User: The target is single-stranded DNA-binding protein.

Target sequence: MKDHITIVGNVAADPEFRRLPDGTPVVSMRVASTDRRYDAKAGAWVDGLTSWYRVSIFRTLGEHVAASVRKGQRVVVHGVLSIKRWEAGEKTGTDAEIDALAIGHDLAFGTTVFTGAARTRSEAPPADAEQGWAPAEDVPAADEAQWEADPVPTPF

Starting minibinder: SHHLSLEVLMEILREISRQLANTARQIAATEAEIAAIRSSPDAGSEAGQALLRHLEERLKLWRDLFEGMFENFLNTLRQAIAREREERRQ

Predicted structure:
Amino acid sequence: MKDHITIVGNVAADPEFRRLPDGTPVVSMRVASTDRRYDAKAGAWVDGLTSWYRVSIFRTLGEHVAASVRKGQRVVVHGVLSIKRWEAGEKTGTDAEIDALAIGHDLAFGTTVFTGAARTRSEAPPADAEQGWAPAEDVPAADEAQWEADPVPTPF
Amino acid sequence: SHHLSLEVLMEILREISRQLANTARQIAATEAEIAAIRSSPDAGSEAGQALLRHLEERLKLWRDLFEGMFENFLNTLRQAIAREREERRQ
Repeated sequence: MKDHITIVGNVAADPEFRRLPDGTPVVSMRVASTDRRYDAKAGAWVDGLTSWYRVSIFRTLGEHVAASVRKGQRVVVHGVLSIKRWEAGEKTGTDAEIDALAIGHDLAFGTTVFTGAARTRSEAPPADAEQGWAPAEDVPAADEAQWEADPVPTPF
Repeated sequence: SHHLSLEVLMEILREISRQLANTARQIAATEAEIAAIRSSPDAGSEAGQALLRHLEERLKLWRDLFEGMFENFLNTLRQAIAREREERRQ
């Protein structure tokens, strides 16, 4: 069973082309998602913890992201989550990785001009992330969002 | 129109400013952590060097994020100035 996640955050660097250890080409970007919470003592919304994600994007989606997304922009990323542990001597930590299934701009921060992908003769589906037998779109984020139906307290 | 109102643009500028301030704090905190490790007895150990590489990669991410957000701020500011001039003509 695959864990699906949706995050909203800022892109730290322009998407870049990389190769996985087996030589497979991929587009990669780092996304910072900062929690916002209401501080009753301050009477204001404040920034909480920041989570860093490495987002891997394959094939045609990767090409479109590389052409569309630049550092500093806010994006919505939906995909398959992987948690990797690392060790450095006695120190340990975790890295969060997402194999992207869908990416878009957060339109609370501006507008976009859509350029459709013409019917290309060489288009291939994204790599294995979308072909897993995971349950069709697990919607736990939708359930949580539905219960938080109050307006999202963002400054937009 | 295809352009955001001046009021919305100003709200976006305020939010980006808050994001820049938070990012600046994270940069400073990460720089301090790196400095503390470099001045410690563990700086020369294999474990200390591995942690330094990890923190230095994180610092680069924070700095790159700051740069990108700053470019967003400038672009939004230009839009707000242009919108203000357009609205004054009306």

Model: All structures and shifts in binding described here are computational predictions, and no measurement confirms them.

User: The first step changes the binder's alanine 50 to glutamate and histidine 54 to arginine. These second-helix residues rest against the target's Ala88 and Trp86, respectively. Is the variant an improvement or a regression?

Model: A predicted improvement, so both substitutions carry forward. Both contacts survive, Arg54 adds a salt bridge to the target's Asp95, and the binder's Glu57 pairs with the target's Arg30. Arginine probably suits this spot because it can lie along an aromatic ring while reaching an acid, though neither substitution is tried alone.

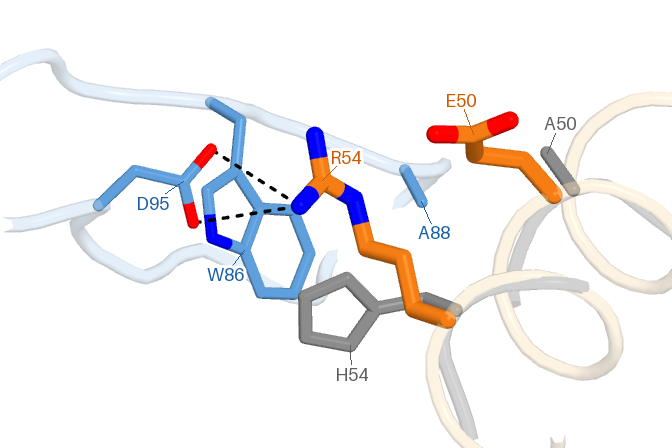
Histidine 54 to arginine and alanine 50 to glutamate by Trp86, Ala88 and Asp95, with old side chains gray, new ones orange and target residues blue. These views use one predicted model apiece and draw its polar contacts as dashes; only those that persist from model to model count as bonds in the text.

User: Next come leucine 4 to asparagine, leucine 51 to glutamate and methionine 69 to serine. Leu4 grazes the target's Gly110 and Thr111, Leu51 meets its Lys91, and Met69 its Asn10. Is this a weaker or stronger partner than the best design so far?

Model: Weaker, the prediction suggests. Glu51 forms a salt bridge with Lys91, but Ser69 loses Asn10 and the binder's Arg58 leaves the target's Trp52. The new charge pair may not repay the lost packing.

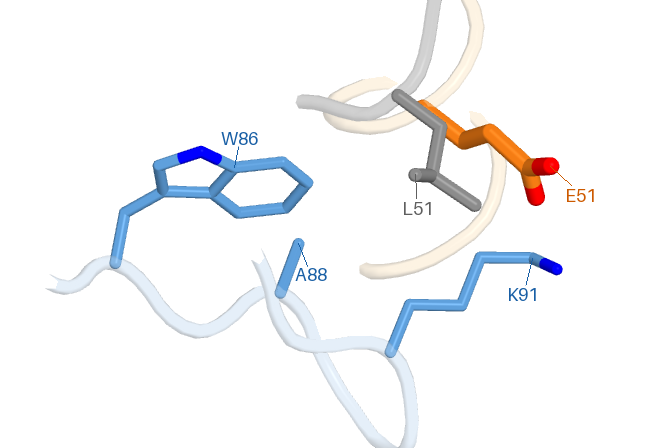
Leucine 51 to glutamate near the target's Trp86, Ala88 and Lys91.

User: Consider glutamine 19 to arginine, arginine 54 to valine and glutamate 67 to glutamine. Gln19, in the first helix, brushes the target's Asn10, Arg74 and Phe109; Arg54 bridges to its Asp95, and Glu67 to its Lys71. Does this compromise binding?

Model: Yes, in the prediction it does. Val54 still touches the target's Trp86, but both salt bridges disappear, and Arg19 puts a positive charge beside Arg74. Any of these could contribute.

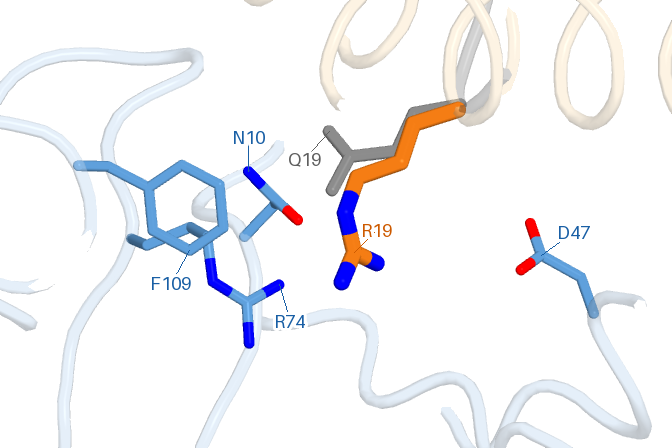
Glutamine 19 to arginine near the target's Asn10, Arg74 and Phe109.

User: Now take glutamine 19 to glutamate, leucine 51 to asparagine and glutamate 67 to threonine. The old residues lie by the target's Arg74, Lys91 and Lys71, respectively. Is binding up, down or flat?

Model: Predicted binding is sharply down. Glu19 pairs with Arg74, and the binder's Glu33 with Lys91, which Asn51 still touches. However, Thr67 cannot bridge to Lys71, and the binder's Glu57 loses the target's Arg30. Salt bridges are evidently not interchangeable.

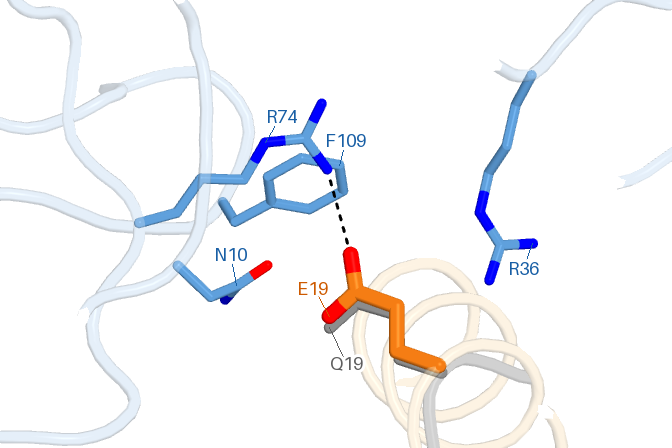
Glutamine 19 to glutamate near the target's Arg36, Arg74 and Phe109.

User: What about leucine 65 to isoleucine and glutamate 67 to methionine? Leu65 nestles among the target's Asn10, Ala12 and Trp52, and Glu67 pairs with its Lys71. Does the variant hold on as well as before?

Model: No, it is expected to hold on far less well. Ile65 keeps the same neighbors, but Met67 gives up the salt bridge and the binder's Met69 leaves Asn10. Isoleucine, branched close to the backbone, may also fit this helical site poorly.

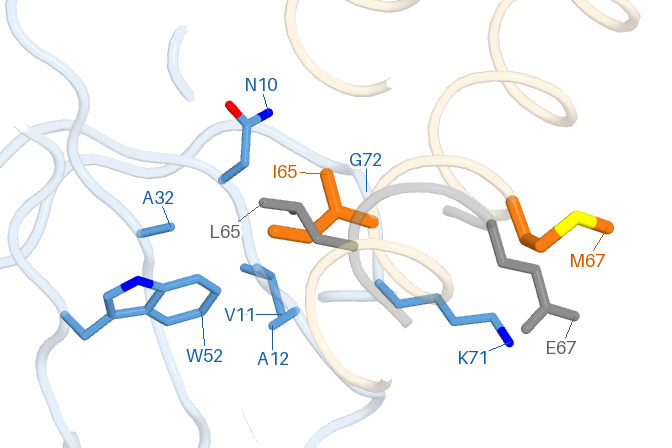
Leucine 65 to isoleucine and glutamate 67 to methionine by the target's Asn10, Ala12, Trp52 and Lys71.

User: The next step combines arginine 18 to glutamine, asparagine 22 to serine and leucine 65 to phenylalanine. Arg18 sits near the target's like-charged Arg36, Asn22 touches its Asp47, and Leu65 its Asn10, Ala12 and Trp52. Improvement or regression?

Model: A large predicted regression. Phe65 loses Trp52, Ser22 only skims Asp47, and the binder's Glu15 stops pairing with Arg36. A rigid ring may be too bulky at 65, outweighing any relief from removing the charge at 18.

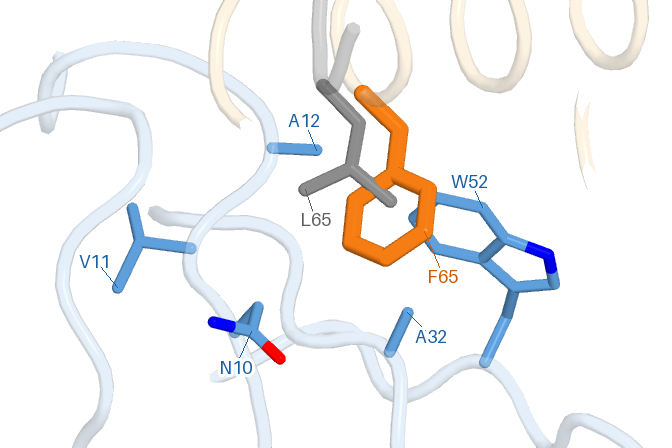
Leucine 65 to phenylalanine near the target's Asn10, Ala12 and Trp52.

User: Consider glutamate 57 to tyrosine and leucine 61 to tryptophan. Glu57 bridges to the target's Arg30, while Leu61 lies against that arginine and the target's Trp52. Weaker or stronger?

Model: Weaker, as modelled. Tyr57 finds no lasting partner, and Trp61 merely keeps leucine's neighbors. The extra bulk seems to offer nothing in return for the lost salt bridge.

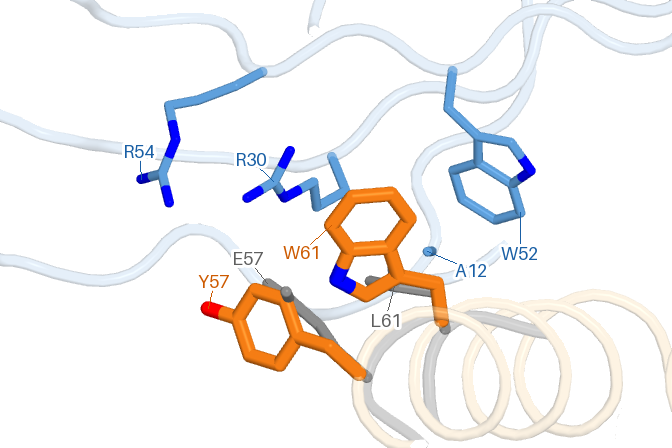
Leucine 61 to tryptophan and glutamate 57 to tyrosine by the target's Arg30 and Trp52.

User: Do leucine 51 to methionine and arginine 54 to leucine compromise binding? Leu51 contacts the target's Lys91, and Arg54 its Trp86 and Asp95.

Model: Yes, computed binding suffers. Both new side chains keep their packing partners, but the bridge to Asp95 goes. The binder's Glu57 and Arg58 also let go of the target's Arg30 and Trp52, so the cost may spread along the helix.

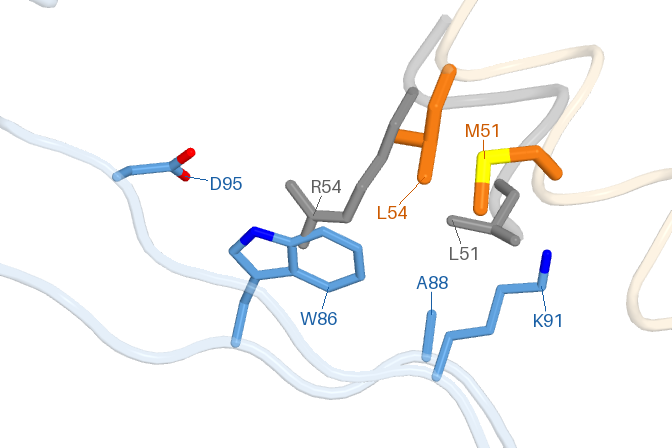
Arginine 54 to leucine and leucine 51 to methionine by the target's Trp86, Lys91 and Asp95.

User: Then there are glutamate 50 to isoleucine and arginine 54 to phenylalanine, where the old residues meet the target's Ala88 and its Trp86 and Asp95. Up, down or flat?

Model: Down, by prediction. Ile50 and Phe54 still touch Ala88 and Trp86, and only the Asp95 bridge is lost. With the valine and leucine variants, this suggests that position 54 needs charge as well as packing.

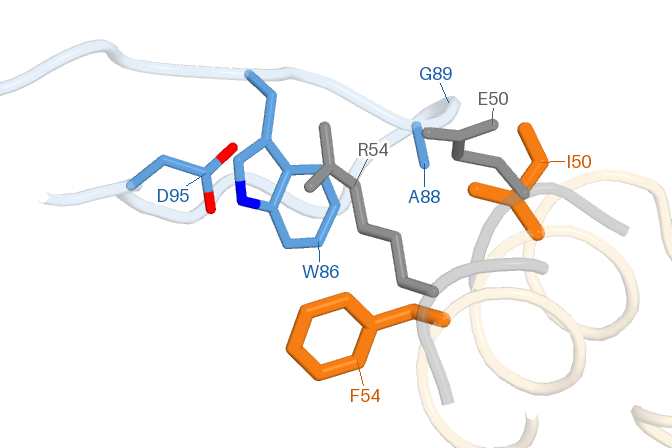
Arginine 54 to phenylalanine and glutamate 50 to isoleucine by the target's Trp86, Ala88 and Asp95.

User: Next are arginine 18 to leucine, glutamine 19 to phenylalanine and leucine 51 to isoleucine. Arg18 neighbors the target's Arg36, Gln19 brushes its Asn10, Arg74 and Phe109, and Leu51 meets its Lys91. Does the variant hold on as well?

Model: Yes, about as well in the model, and the best design so far stays. Ile51 adds the target's Trp86 and Ala88 to its contacts, while Leu18 and Phe19 make only glancing ones. The contacts don't explain why the broader packing brings no gain.

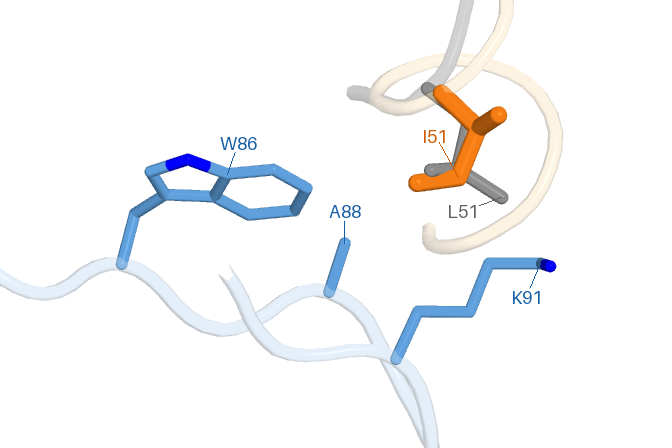
Leucine 51 to isoleucine near the target's Trp86, Ala88 and Lys91.

User: Take aspartate 64 to glutamate, leucine 65 to methionine and methionine 69 to asparagine. Asp64 skims the target's Ala12 and Lys71, Leu65 sits among its Asn10, Ala12 and Trp52, and Met69 touches Asn10. Improvement or regression?

Model: Neither; it is predicted to perform on par and is not kept. Met65 retains leucine's neighbors and makes a backbone hydrogen bond with Ala12. Glu64 reaches the target's Ala13, while Asn69 loosens from Asn10. Flexible methionine can probably fill the space much as leucine does.

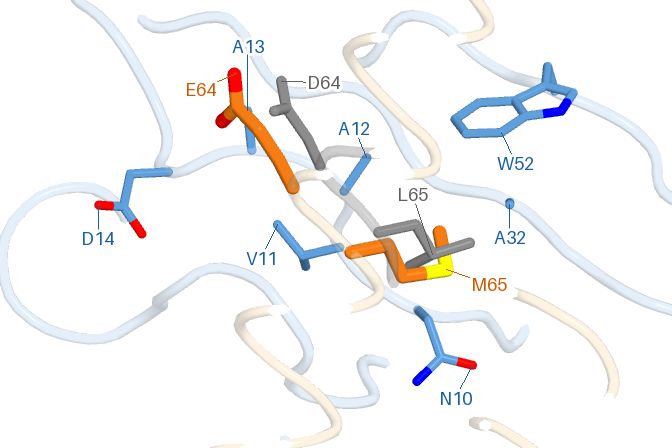
Leucine 65 to methionine and aspartate 64 to glutamate by the target's Asn10, Ala12, Ala13 and Trp52.

User: Now come alanine 47 to isoleucine, leucine 65 to tyrosine and glutamate 67 to aspartate. Ala47 grazes the target's Ala88 and Gly89, Leu65 occupies the site by its Trp52, and Glu67 pairs with its Lys71. Weaker or stronger?

Model: Much weaker, the model indicates. Ile47 settles against Ala88 and Gly89, and Tyr65 hydrogen-bonds to the target's Asn10. But Asp67 loses Lys71, probably for lack of reach, and the binder's Glu50 and Arg58 leave Ala88 and Trp52. A ring at 65 may again crowd the helix.

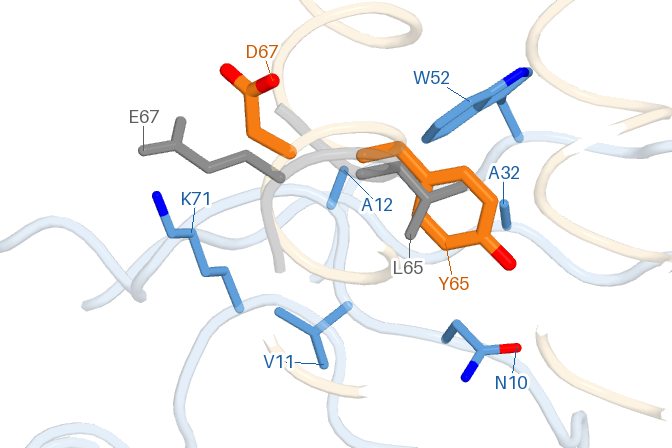
Leucine 65 to tyrosine and glutamate 67 to aspartate by the target's Asn10, Trp52 and Lys71.

User: Consider isoleucine 16 to tyrosine, glutamine 19 to phenylalanine and methionine 69 to leucine. Ile16 currently has no lasting target contact, Gln19 brushes the target's Asn10, Arg74 and Phe109, and Met69 touches Asn10. Does this compromise binding?

Model: No, it is a predicted improvement, and all three substitutions join the best design so far. Tyr16 and Phe19 both lie against Phe109, and Phe19 also meets Arg74, while Leu69 only grazes Asn10. The aromatic cluster likely outweighs the loss of the binder's Glu15 bridge to the target's Arg36. Phe19 brought no net gain with its earlier companions, so it may depend on Tyr16.

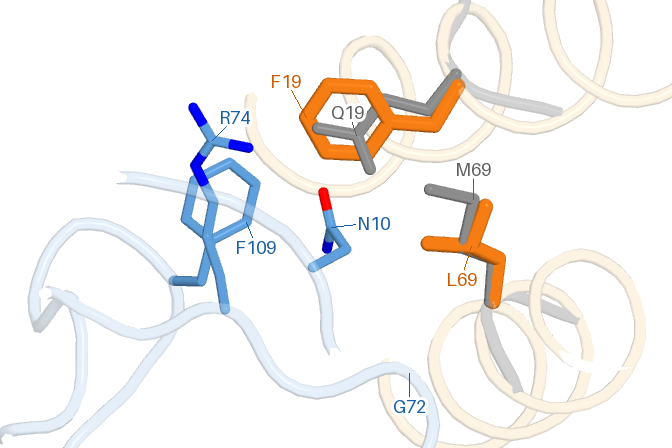
Glutamine 19 to phenylalanine and methionine 69 to leucine by the target's Asn10, Arg74 and Phe109, with the old binder overlaid on the new pose.

User: Next are phenylalanine 19 to tryptophan, leucine 61 to histidine and glycine 68 to histidine. Phe19 contacts the target's Arg74 and Phe109, Leu61 its Arg30 and Trp52, and Gly68 skims its Lys71 and Gly72. Up, down or flat?

Model: Far down in the prediction. The binder cannot be placed reliably, so there are no contacts to explain it. Crowding at 19 or 68, or polarity at 61, are only guesses.

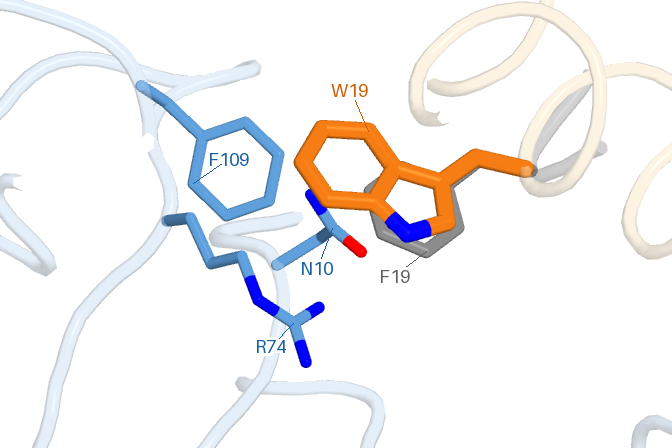
Phenylalanine 19 to tryptophan with the target's Asn10, Arg74 and Phe109.

User: What about glutamine 79 to glutamate and alanine 82 to threonine? Neither old residue, late in the second helix, consistently touches the target. Does the variant hold on as well?

Model: Yes, it is expected to do about as well, and is not adopted. Both positions stay outside the interface, which probably explains the tie, although the binder's Glu15 regains its bridge to the target's Arg36.

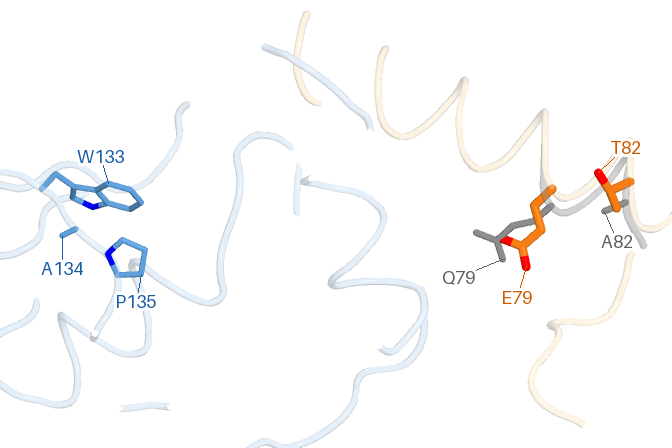
Glutamine 79 to glutamate and alanine 82 to threonine with the target's Trp133, Ala134 and Pro135.

User: Take tyrosine 16 to arginine and leucine 61 to alanine. Tyr16 rests on the target's Phe109, and Leu61 on its Arg30 and Trp52. Improvement or regression?

Model: A predicted regression. Arg16 hardly reaches Phe109, and Ala61 keeps only Trp52. The binder shifts, its Asp64 meeting the target's Ala12 and Ala13 while its Phe19 leaves Arg74 and Phe109. Stripping hydrophobic surface from both helices probably unseats it.

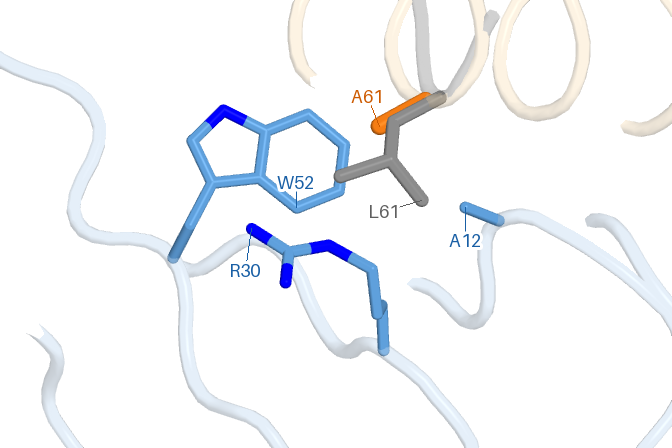
Leucine 61 to alanine near the target's Ala12, Arg30 and Trp52.

User: Which design is best overall?

Model: The one combining Glu50 and Arg54 with Tyr16, Phe19 and Leu69. It is predicted to bind far better than the start, with a confidently modelled interface.

Its sequence: SHHLSLEVLMEILREYSRFLANTARQIAATEAEIAAIRSSPDAGSEAGQELLRRLEERLKLWRDLFEGLFENFLNTLRQAIAREREERRQ

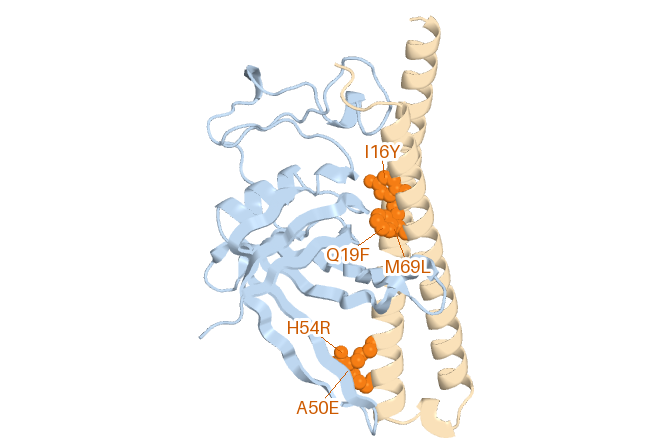
The whole final complex, target pale blue and binder pale orange, with side chains that differ from the start as orange spheres.

User: What does this target want from a binder?

Model: The predictions favor two hydrophobic patches flanked by well-placed charges, though substitutions always come in groups, so individual roles are inferred.

On the binder's first helix, Ile12 and the aromatic Tyr16 and Phe19 gather around the target's Phe109. On the second, Arg58, Leu61, Trp62 and Leu65 surround the target's Trp52. Medium-sized hydrophobic side chains are favored at 61 and 65, with methionine tolerated at 65. Leucine or isoleucine suits 51, beside the target's Lys91.

Among charges, the predictions favor the binder's Arg54, which serves the target's Trp86 and Asp95, and its Glu67, which reaches the target's Lys71. Every variant replacing either fares worse.

They argue against rings or isoleucine at 65, much larger, smaller or polar residues at 61, and either charge at 19. They also discourage giving up an established contact merely to gain a salt bridge elsewhere.